The target is an ABM domain-containing protein from Venturiales fungi, and the binder is a helical minibinder of 72 residues. All structures and binding effects described here come from computation, not from laboratory measurement.

Target sequence: MSLDPNSLVYVVAQLKVAPGKLDEVLGGFTEMASKVEAGEPGCLSYQYFYNEKDGELAVFEIYKDMAAVEAHRNSEHFKEATGARSEGLFTEPPKFSILQRKGGFRRF

Starting binder: DDDDEEDARALRRYDAIMQAILAARFYIRRDFPPDDPEANRRIAILNAIEDIKSRELDAYFRRRHPEYYRQQ

Predicted structure:
């Protein structure tokens, strides 16, 4: 059965990495992405991006449905990442947005 | 349609609460010394609220979409 892009759920997270903490933050996201890939079949894509000029790390996530988003929010690895392990790594609280597709295209 | 919108509202409501909890924990950890007893007490309260809200969201989705959880 083909996936309808308009039925998928899109999430963006934004984090501000503290000076000198990038390697530790990226190591944490390597671990997170591995756990999501292994444990969350409803997560179709989990990628993270960094803008060195602004110290901003962005995570772009695609889920098959809202239940898959809920599974991520309740996972042990999500709770660990947003808890004490994040202490001192960021200069602002993290921000999340659940997004609705409004248009555009993907070549791949 | 209406089911998708109701699910979206439930998740958005949960995310708003979670973002408030994450922000509160962030500022407590920034503004108090390490292992401060009052900070630890407030963080424990926030963690308990998080647990309650996570269980409520999980119960909502299990009730609304039992087919997503049948293979467990």
């Amino acid at each position: 059965m083909s996936l309808d892009p308009n039925s998928l759920v899109y999430v963006v997270a934004q984090l501000k990495v503290a000076p000198g903490k990038l390697d530790e933050v990226l190591g944490g996201f390597t671990e997170m992405a591995s756990k999501v890939e292994a444990g969350e079949p409803g997560c179709l894509s989990y990628q993270y991006f960094y803008n060195e000029k602004d110290g901003e790390l962005a995570v772009f996530e695609i889920y098959k449905d809202m239940a898959a988003v809920e599974a991520h929010r309740n996972s042990e690895h999500f709770k660990e990442a947003t808890g004490a392990r994040s202490e001192g790594l960021f200069t602002e609280p993290p921000k999340f947005s659940i997004l609705q597709r409004k248009g555009g295209f993907r070549r791949f | 349609d209406d089911d998708d919108e109701e699910d979206a509202r439930a998740l958005r409501r949960y995310d708003a609460i979670m973002q408030a909890i994450l922000a509160a924990r962030f500022y407590i950890r920034r503004d108090f010394p390490p292992d401060d007893p009052e900070a630890n007490r407030r963080i424990a309260i926030l963690n308990a609220i998080e647990d309650i809200k996570s269980r409520e969201l999980d119960a909502y989705f299990r009730r609304r979409h039992p087919e997503y959880y049948r293979q467990q």

The site spans a helical stretch of the target carrying Met66, Glu70, Arg73 and Lys79, a loop around Pro93, and a strand carrying Phe96 and Ile98.

## Positions 8, 19 and 26

Binder Ala8 grazes target Met66, Gln19 hydrogen-bonds to the backbone of target Phe96, and Phe26 rests against the target loop from Phe90 to Pro93. What does Ala8→Tyr/Gln19→Phe/Phe26→Ser do?

Prediction: The variant binds worse and is set aside. It has no reliable modelled pose. Losing the ring or the hydrogen bond could be responsible, but the replacements cannot be separated.

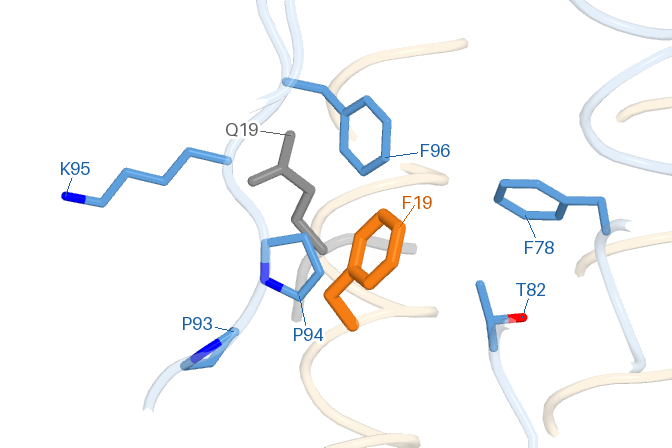
Gln19→Phe near target Pro94, Lys95 and Phe96, with the old side chain gray, the new one orange and target residues blue. Only one of the repeated predictions is pictured each time, with dashes for its possible hydrogen bonds; the text counts only contacts that most of the models share.

## Position 57

Leu57, in the binder's second helix, lies against target Glu70. How does Leu57→Tyr fare?

Prediction: This is a poorer predicted binder than the starting design, which stays. No dependable pose emerges, so crowding by the larger ring is only a guess.

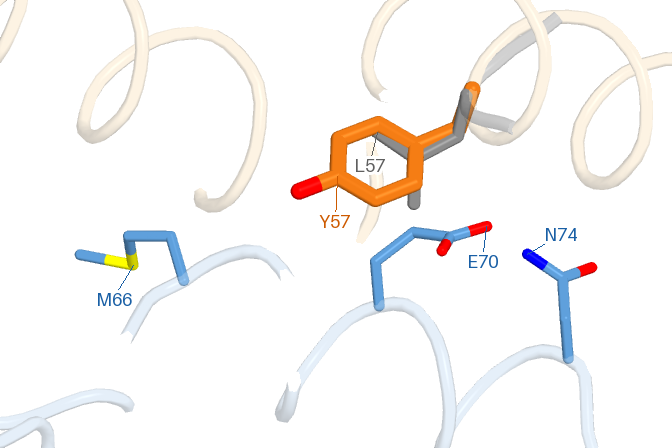
Leu57→Tyr, laid onto the earlier pose, near target Met66, Glu70 and Asn74.

## Position 11

Leu11, in the binder's first helix, touches target Met66 and Ile98. Does Leu11→Phe matter?

Prediction: Binding is about the same, so leucine stays. The ring also reaches target Val69 and Glu70, but leucine may already cover this hydrophobic patch adequately.

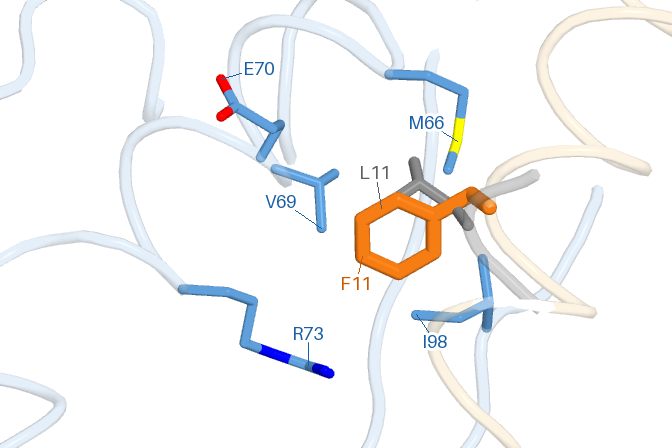
Leu11→Phe among target Met66, Val69, Glu70 and Ile98.

## Position 50

Glu50, in the binder's second helix, only brushes target Lys79. What follows from Glu50→Tyr?

Prediction: The variant binds far better and becomes the best design so far. Tyrosine lies against Lys79, and binder Met18 gains contact with target Arg73, Phe78 and Phe96, although binder Leu22 and Asp58 lose some packing. The ring probably offers a broad surface for the lysine's hydrocarbon stem.

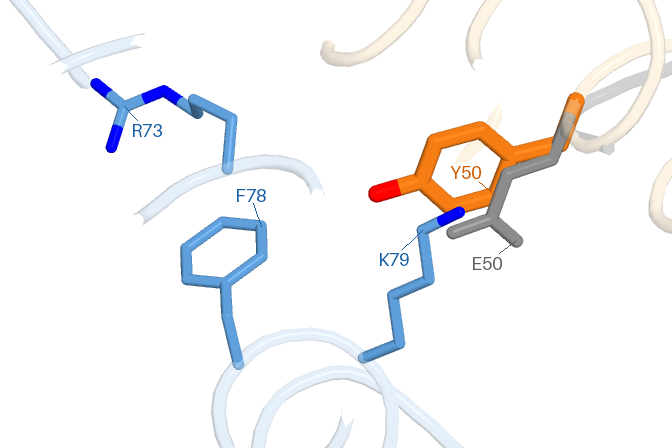
Glu50→Tyr beside target Arg73, Phe78 and Lys79.

## Positions 15 and 58

Binder Asp15 forms a salt bridge with target Arg73 and touches Ile98, while binder Asp58 sits near the similarly charged target Glu70. What comes of Asp15→Asn/Asp58→Ser?

Prediction: The result is a better predicted binder, and both replacements carry forward. Asn15 hydrogen-bonds to target Arg73 and the Phe96 backbone, while Ser58 hardly reaches Glu70. An amide can donate a hydrogen bond where a carboxylate cannot, and serine removes a repulsion. Either could explain the gain.

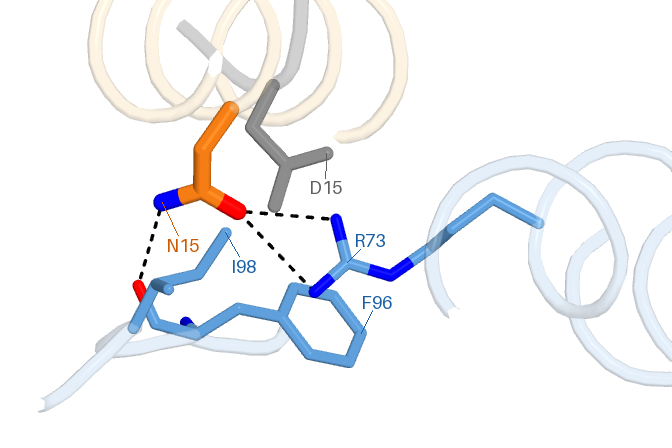
Asp15→Asn beside target Arg73, Phe96 and Ile98.

## Positions 18 and 68

Binder Met18 touches target Arg73. Tyr68, in the binder's third helix, contacts target Asp65 and Ala67 and makes a backbone hydrogen bond with Lys64. What about Met18→Phe/Tyr68→Gln?

Prediction: It binds worse than the best design so far, and neither replacement is kept. Phe18 reaches target Arg73, Phe78 and Phe96. Gln68 bonds to the target's Met66 backbone but loses Lys64 and Ala67. Either change may disturb the fit.

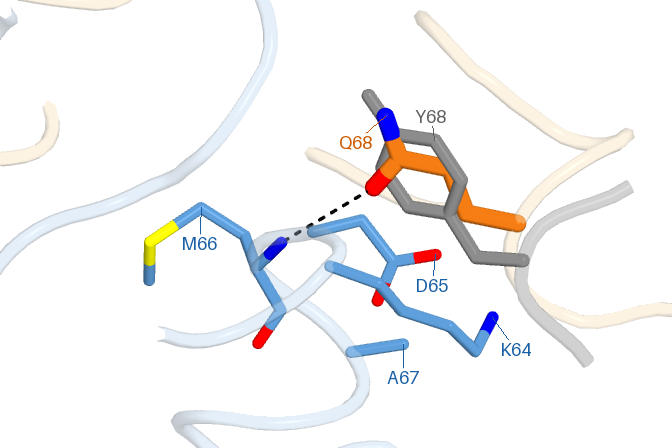
Tyr68→Gln near target Lys64, Asp65, Met66 and Ala67.

## Positions 14, 29 and 58

Binder Tyr14 lies across target Glu70 and Arg73, Arg29 meets target Gly83 and Ala84, and Ser58 skims Glu70. How does Tyr14→Arg/Arg29→His/Ser58→Val compare?

Prediction: The variant binds far worse and is dropped. Arg14 forms a salt bridge with target Glu70 but leaves Arg73, His29 retains only Gly83, and Val58 grazes Met66. Replacing a ring with a positive charge near Arg73 is one plausible cost among several.

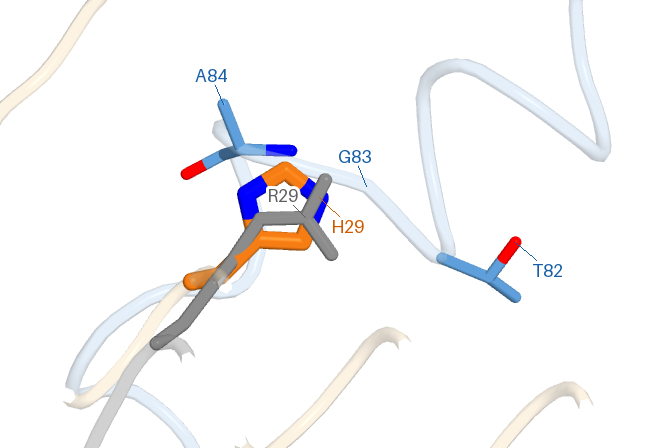
Arg29→His near target Thr82, Gly83 and Ala84.

## Position 18

Binder Met18 rests on target Arg73. What does Met18→Phe do alone?

Prediction: This is a far poorer predicted binder, so methionine stays. The ring touches target Phe96 instead of Arg73. Binder Tyr14 also loses Arg73, and binder Asp51 loses its salt bridge to target Lys79. A rigid ring may fit less easily than flexible methionine.

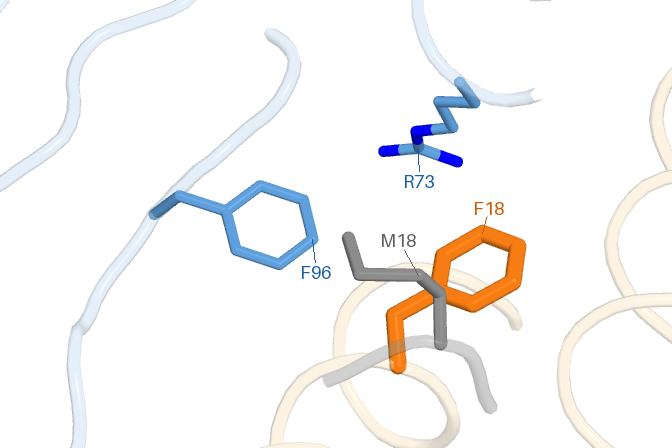
Met18→Phe near target Arg73 and Phe96.

## Positions 23, 58 and 61

Binder Ala23 touches target Pro93, Ser58 scarcely meets target Glu70, and Phe61 leans on target Met66. What is the effect of Ala23→Thr/Ser58→Gln/Phe61→Ile?

Prediction: The variant binds better and is now the best design so far. Thr23 keeps Pro93, Gln58 reaches Glu70 with a hydrogen bond, and Ile61 touches both Met66 and Ala67. Binder Tyr60 and Tyr68 also meet target Met66. A closer fit along this target helix seems likely, though no single replacement can claim the credit.

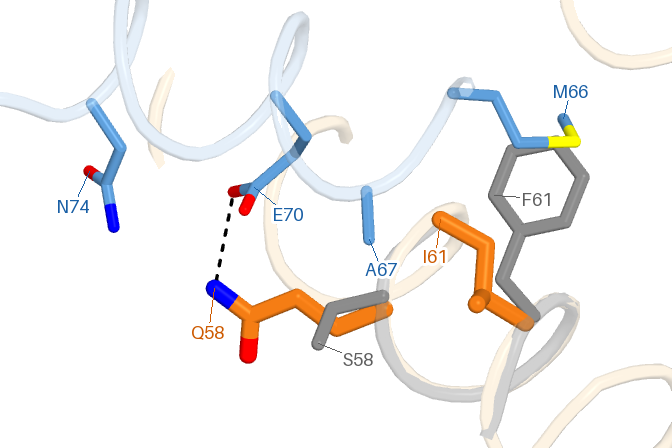
Phe61→Ile and Ser58→Gln beside target Met66, Ala67 and Glu70.

## Positions 11 and 58

Binder Leu11 contacts target Val9, Met66 and Ile98, and Gln58 hydrogen-bonds to target Glu70. Does Leu11→His/Gln58→Arg change anything?

Prediction: Binding is essentially unchanged, and the variant is not adopted. His11 keeps only Met66, while Arg58 forms a salt bridge with Glu70. The two effects might cancel, or both might be small.

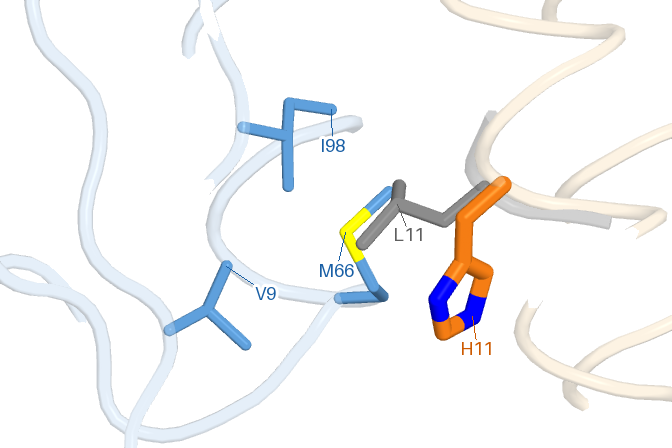
Leu11→His near target Val9, Met66 and Ile98.

## Positions 54, 58 and 61

Binder Ser54 and Gln58 both hydrogen-bond to target Glu70, and Ile61 covers target Met66 and Ala67. How does Ser54→Pro/Gln58→Arg/Ile61→Met turn out?

Prediction: The variant binds far worse and is discarded. Pro54 touches target Glu70 and Asn74 without the hydrogen bond, Arg58 pairs with Glu70, and Met61 keeps isoleucine's partners. Proline tends to distort helices, making it the leading suspect, though its effect is not isolated.

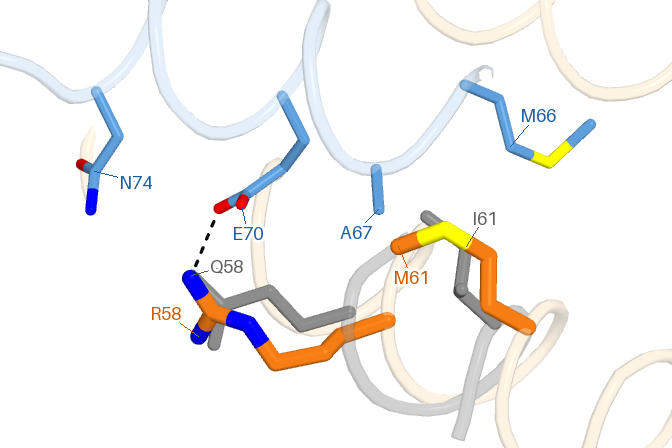
Ile61→Met and Gln58→Arg beside target Met66, Ala67 and Glu70.

## Position 19

Binder Gln19 hydrogen-bonds to the target backbone at Pro94 and Phe96. What happens with Gln19→Leu?

Prediction: The variant binds about equally well, and glutamine stays. Leucine settles against target Lys95, and binder Leu22 gains target Pro94. This packing may make up for the lost hydrogen bonds.

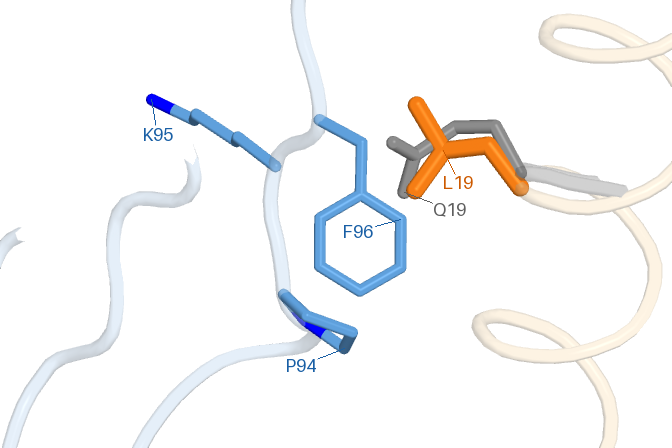
Gln19→Leu beside target Pro94, Lys95 and Phe96.

## Position 18 in a changed setting

In the best design so far, binder Met18 only grazes target Arg73. How does Met18→Phe fare here?

Prediction: It is again a poorer predicted binder and is not kept. The ring likewise makes little contact, while binder Tyr14 loses target Glu70 and binder Tyr68 loses target Met66. The cost may be indirect, through shifted packing.

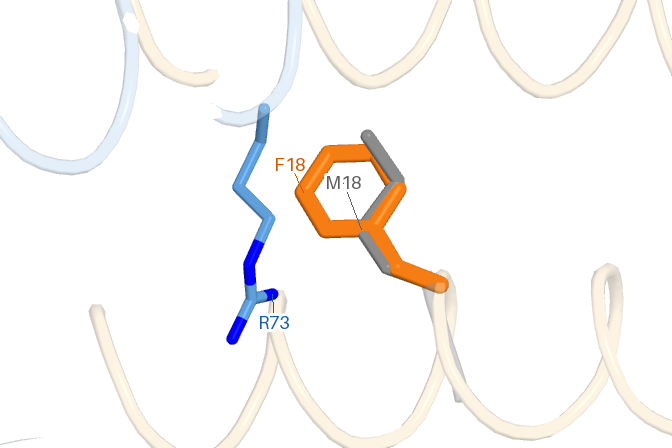
Met18→Phe near target Arg73.

## Position 23

Binder Thr23 sits against target Pro93. Does Thr23→Ile make a difference?

Prediction: Binding stays level, and threonine remains. Isoleucine touches the same proline, suggesting that the hydroxyl contributes little.

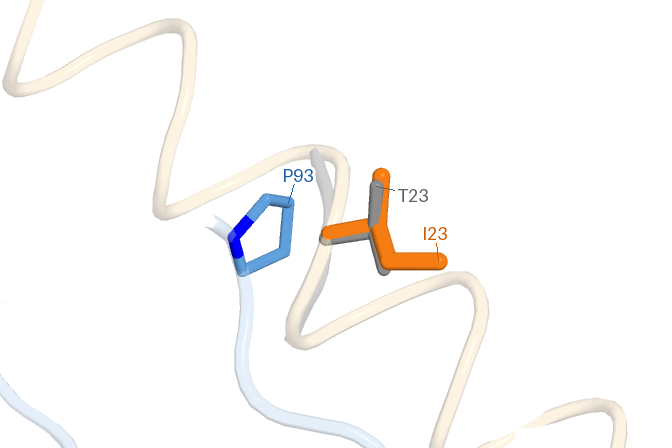
Thr23→Ile beside target Pro93.

## A ring at position 23

Target Pro93 is still the partner of binder Thr23. What does the much bulkier Thr23→Trp do?

Prediction: There is no clear change in binding, so threonine is retained. Tryptophan covers target Pro93 and Pro94 and hydrogen-bonds to the Pro94 backbone, but binder Gln19 loses its bond there. One interaction seems to substitute for another.

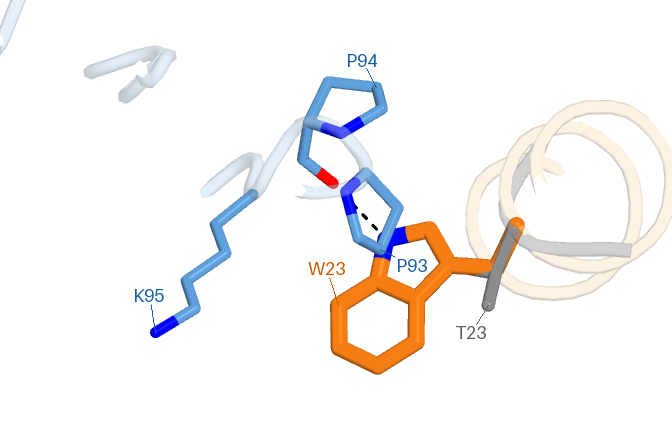
Thr23→Trp beside target Pro93, Pro94 and Lys95.

## Positions 14, 26 and 57

Binder Tyr14 spans target Glu70 and Arg73, Phe26 lines the target loop from Phe90 to Pro93, and Leu57 touches target Glu70. What results from Tyr14→Leu/Phe26→Tyr/Leu57→Met?

Prediction: A far poorer predicted binder results, and it is set aside. Leu14 makes no lasting contact, Tyr26 bonds to the target backbone at Thr91 and Glu92 but leaves Phe90, and Met57 adds target Asn74. The pose shifts, and binder Asn15 loses its bond to target Phe96. Altering either aromatic residue could have unseated the first helix.

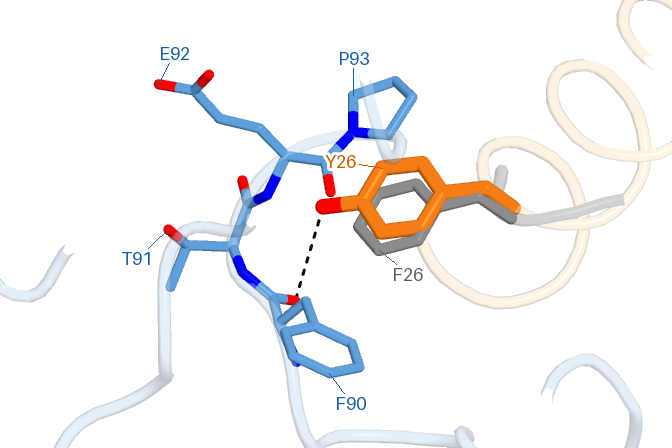
Phe26→Tyr beside target Phe90, Thr91, Glu92 and Pro93.

## Position 26

Binder Phe26 nestles against target Phe90, Thr91, Glu92 and Pro93. What does Phe26→Lys do?

Prediction: The variant binds far worse, so phenylalanine stays. The binder adopts a different pose, with lysine only brushing target Gly83 and Glu87. The ring probably anchors the helix to the loop in a way a flexible, charged chain cannot.

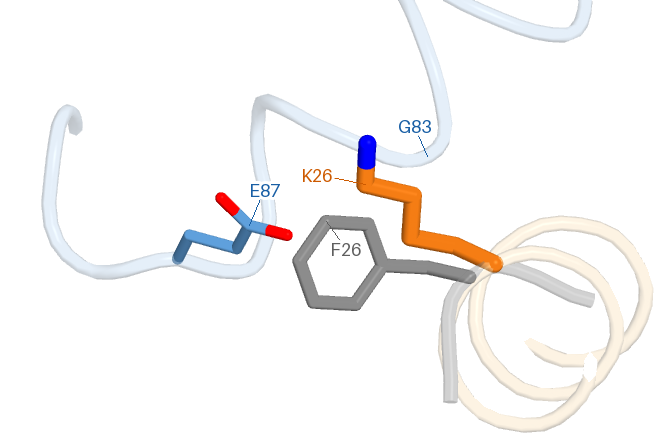
Phe26→Lys near target Gly83 and Glu87, with the old binder laid onto the new pose.

## What the predictions favor

The best design overall carries Asp15→Asn/Ala23→Thr/Glu50→Tyr/Asp58→Gln/Phe61→Ile. It has a confidently modelled interface and is predicted to bind far better than the starting design.

Final binder: DDDDEEDARALRRYNAIMQAILTARFYIRRDFPPDDPEANRRIAILNAIYDIKSRELQAYIRRRHPEYYRQQ

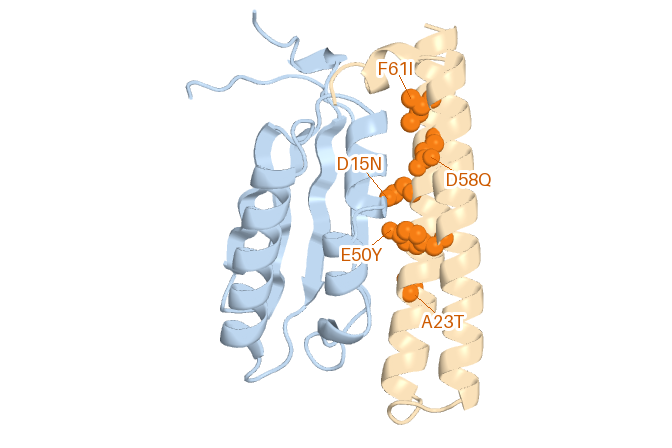
The final complex, with the target pale blue, the binder pale orange and side chains that differ from the start as orange spheres.

The clearest preferences are for tyrosine at binder position 50, against target Arg73 and Lys79, and phenylalanine at 26, against the loop around target Pro93. Keeping Tyr14 over target Glu70 and Arg73 also looks favorable, though it changes only alongside other residues.

With the same caveat, the predictions favor neutral hydrogen-bonding side chains at binder positions 15, 54 and 58, facing target Arg73, the Phe96 backbone and Glu70. Hydrophobic binder residues Leu11 and Ile61 cover target Met66. Positions 11, 19 and 23 tolerate some variety without a predicted gain.

The predictions argue against phenylalanine at binder position 18, lysine at 26 and tyrosine at 57, and more tentatively against proline at 54 or a negative charge at 58, beside target Glu70.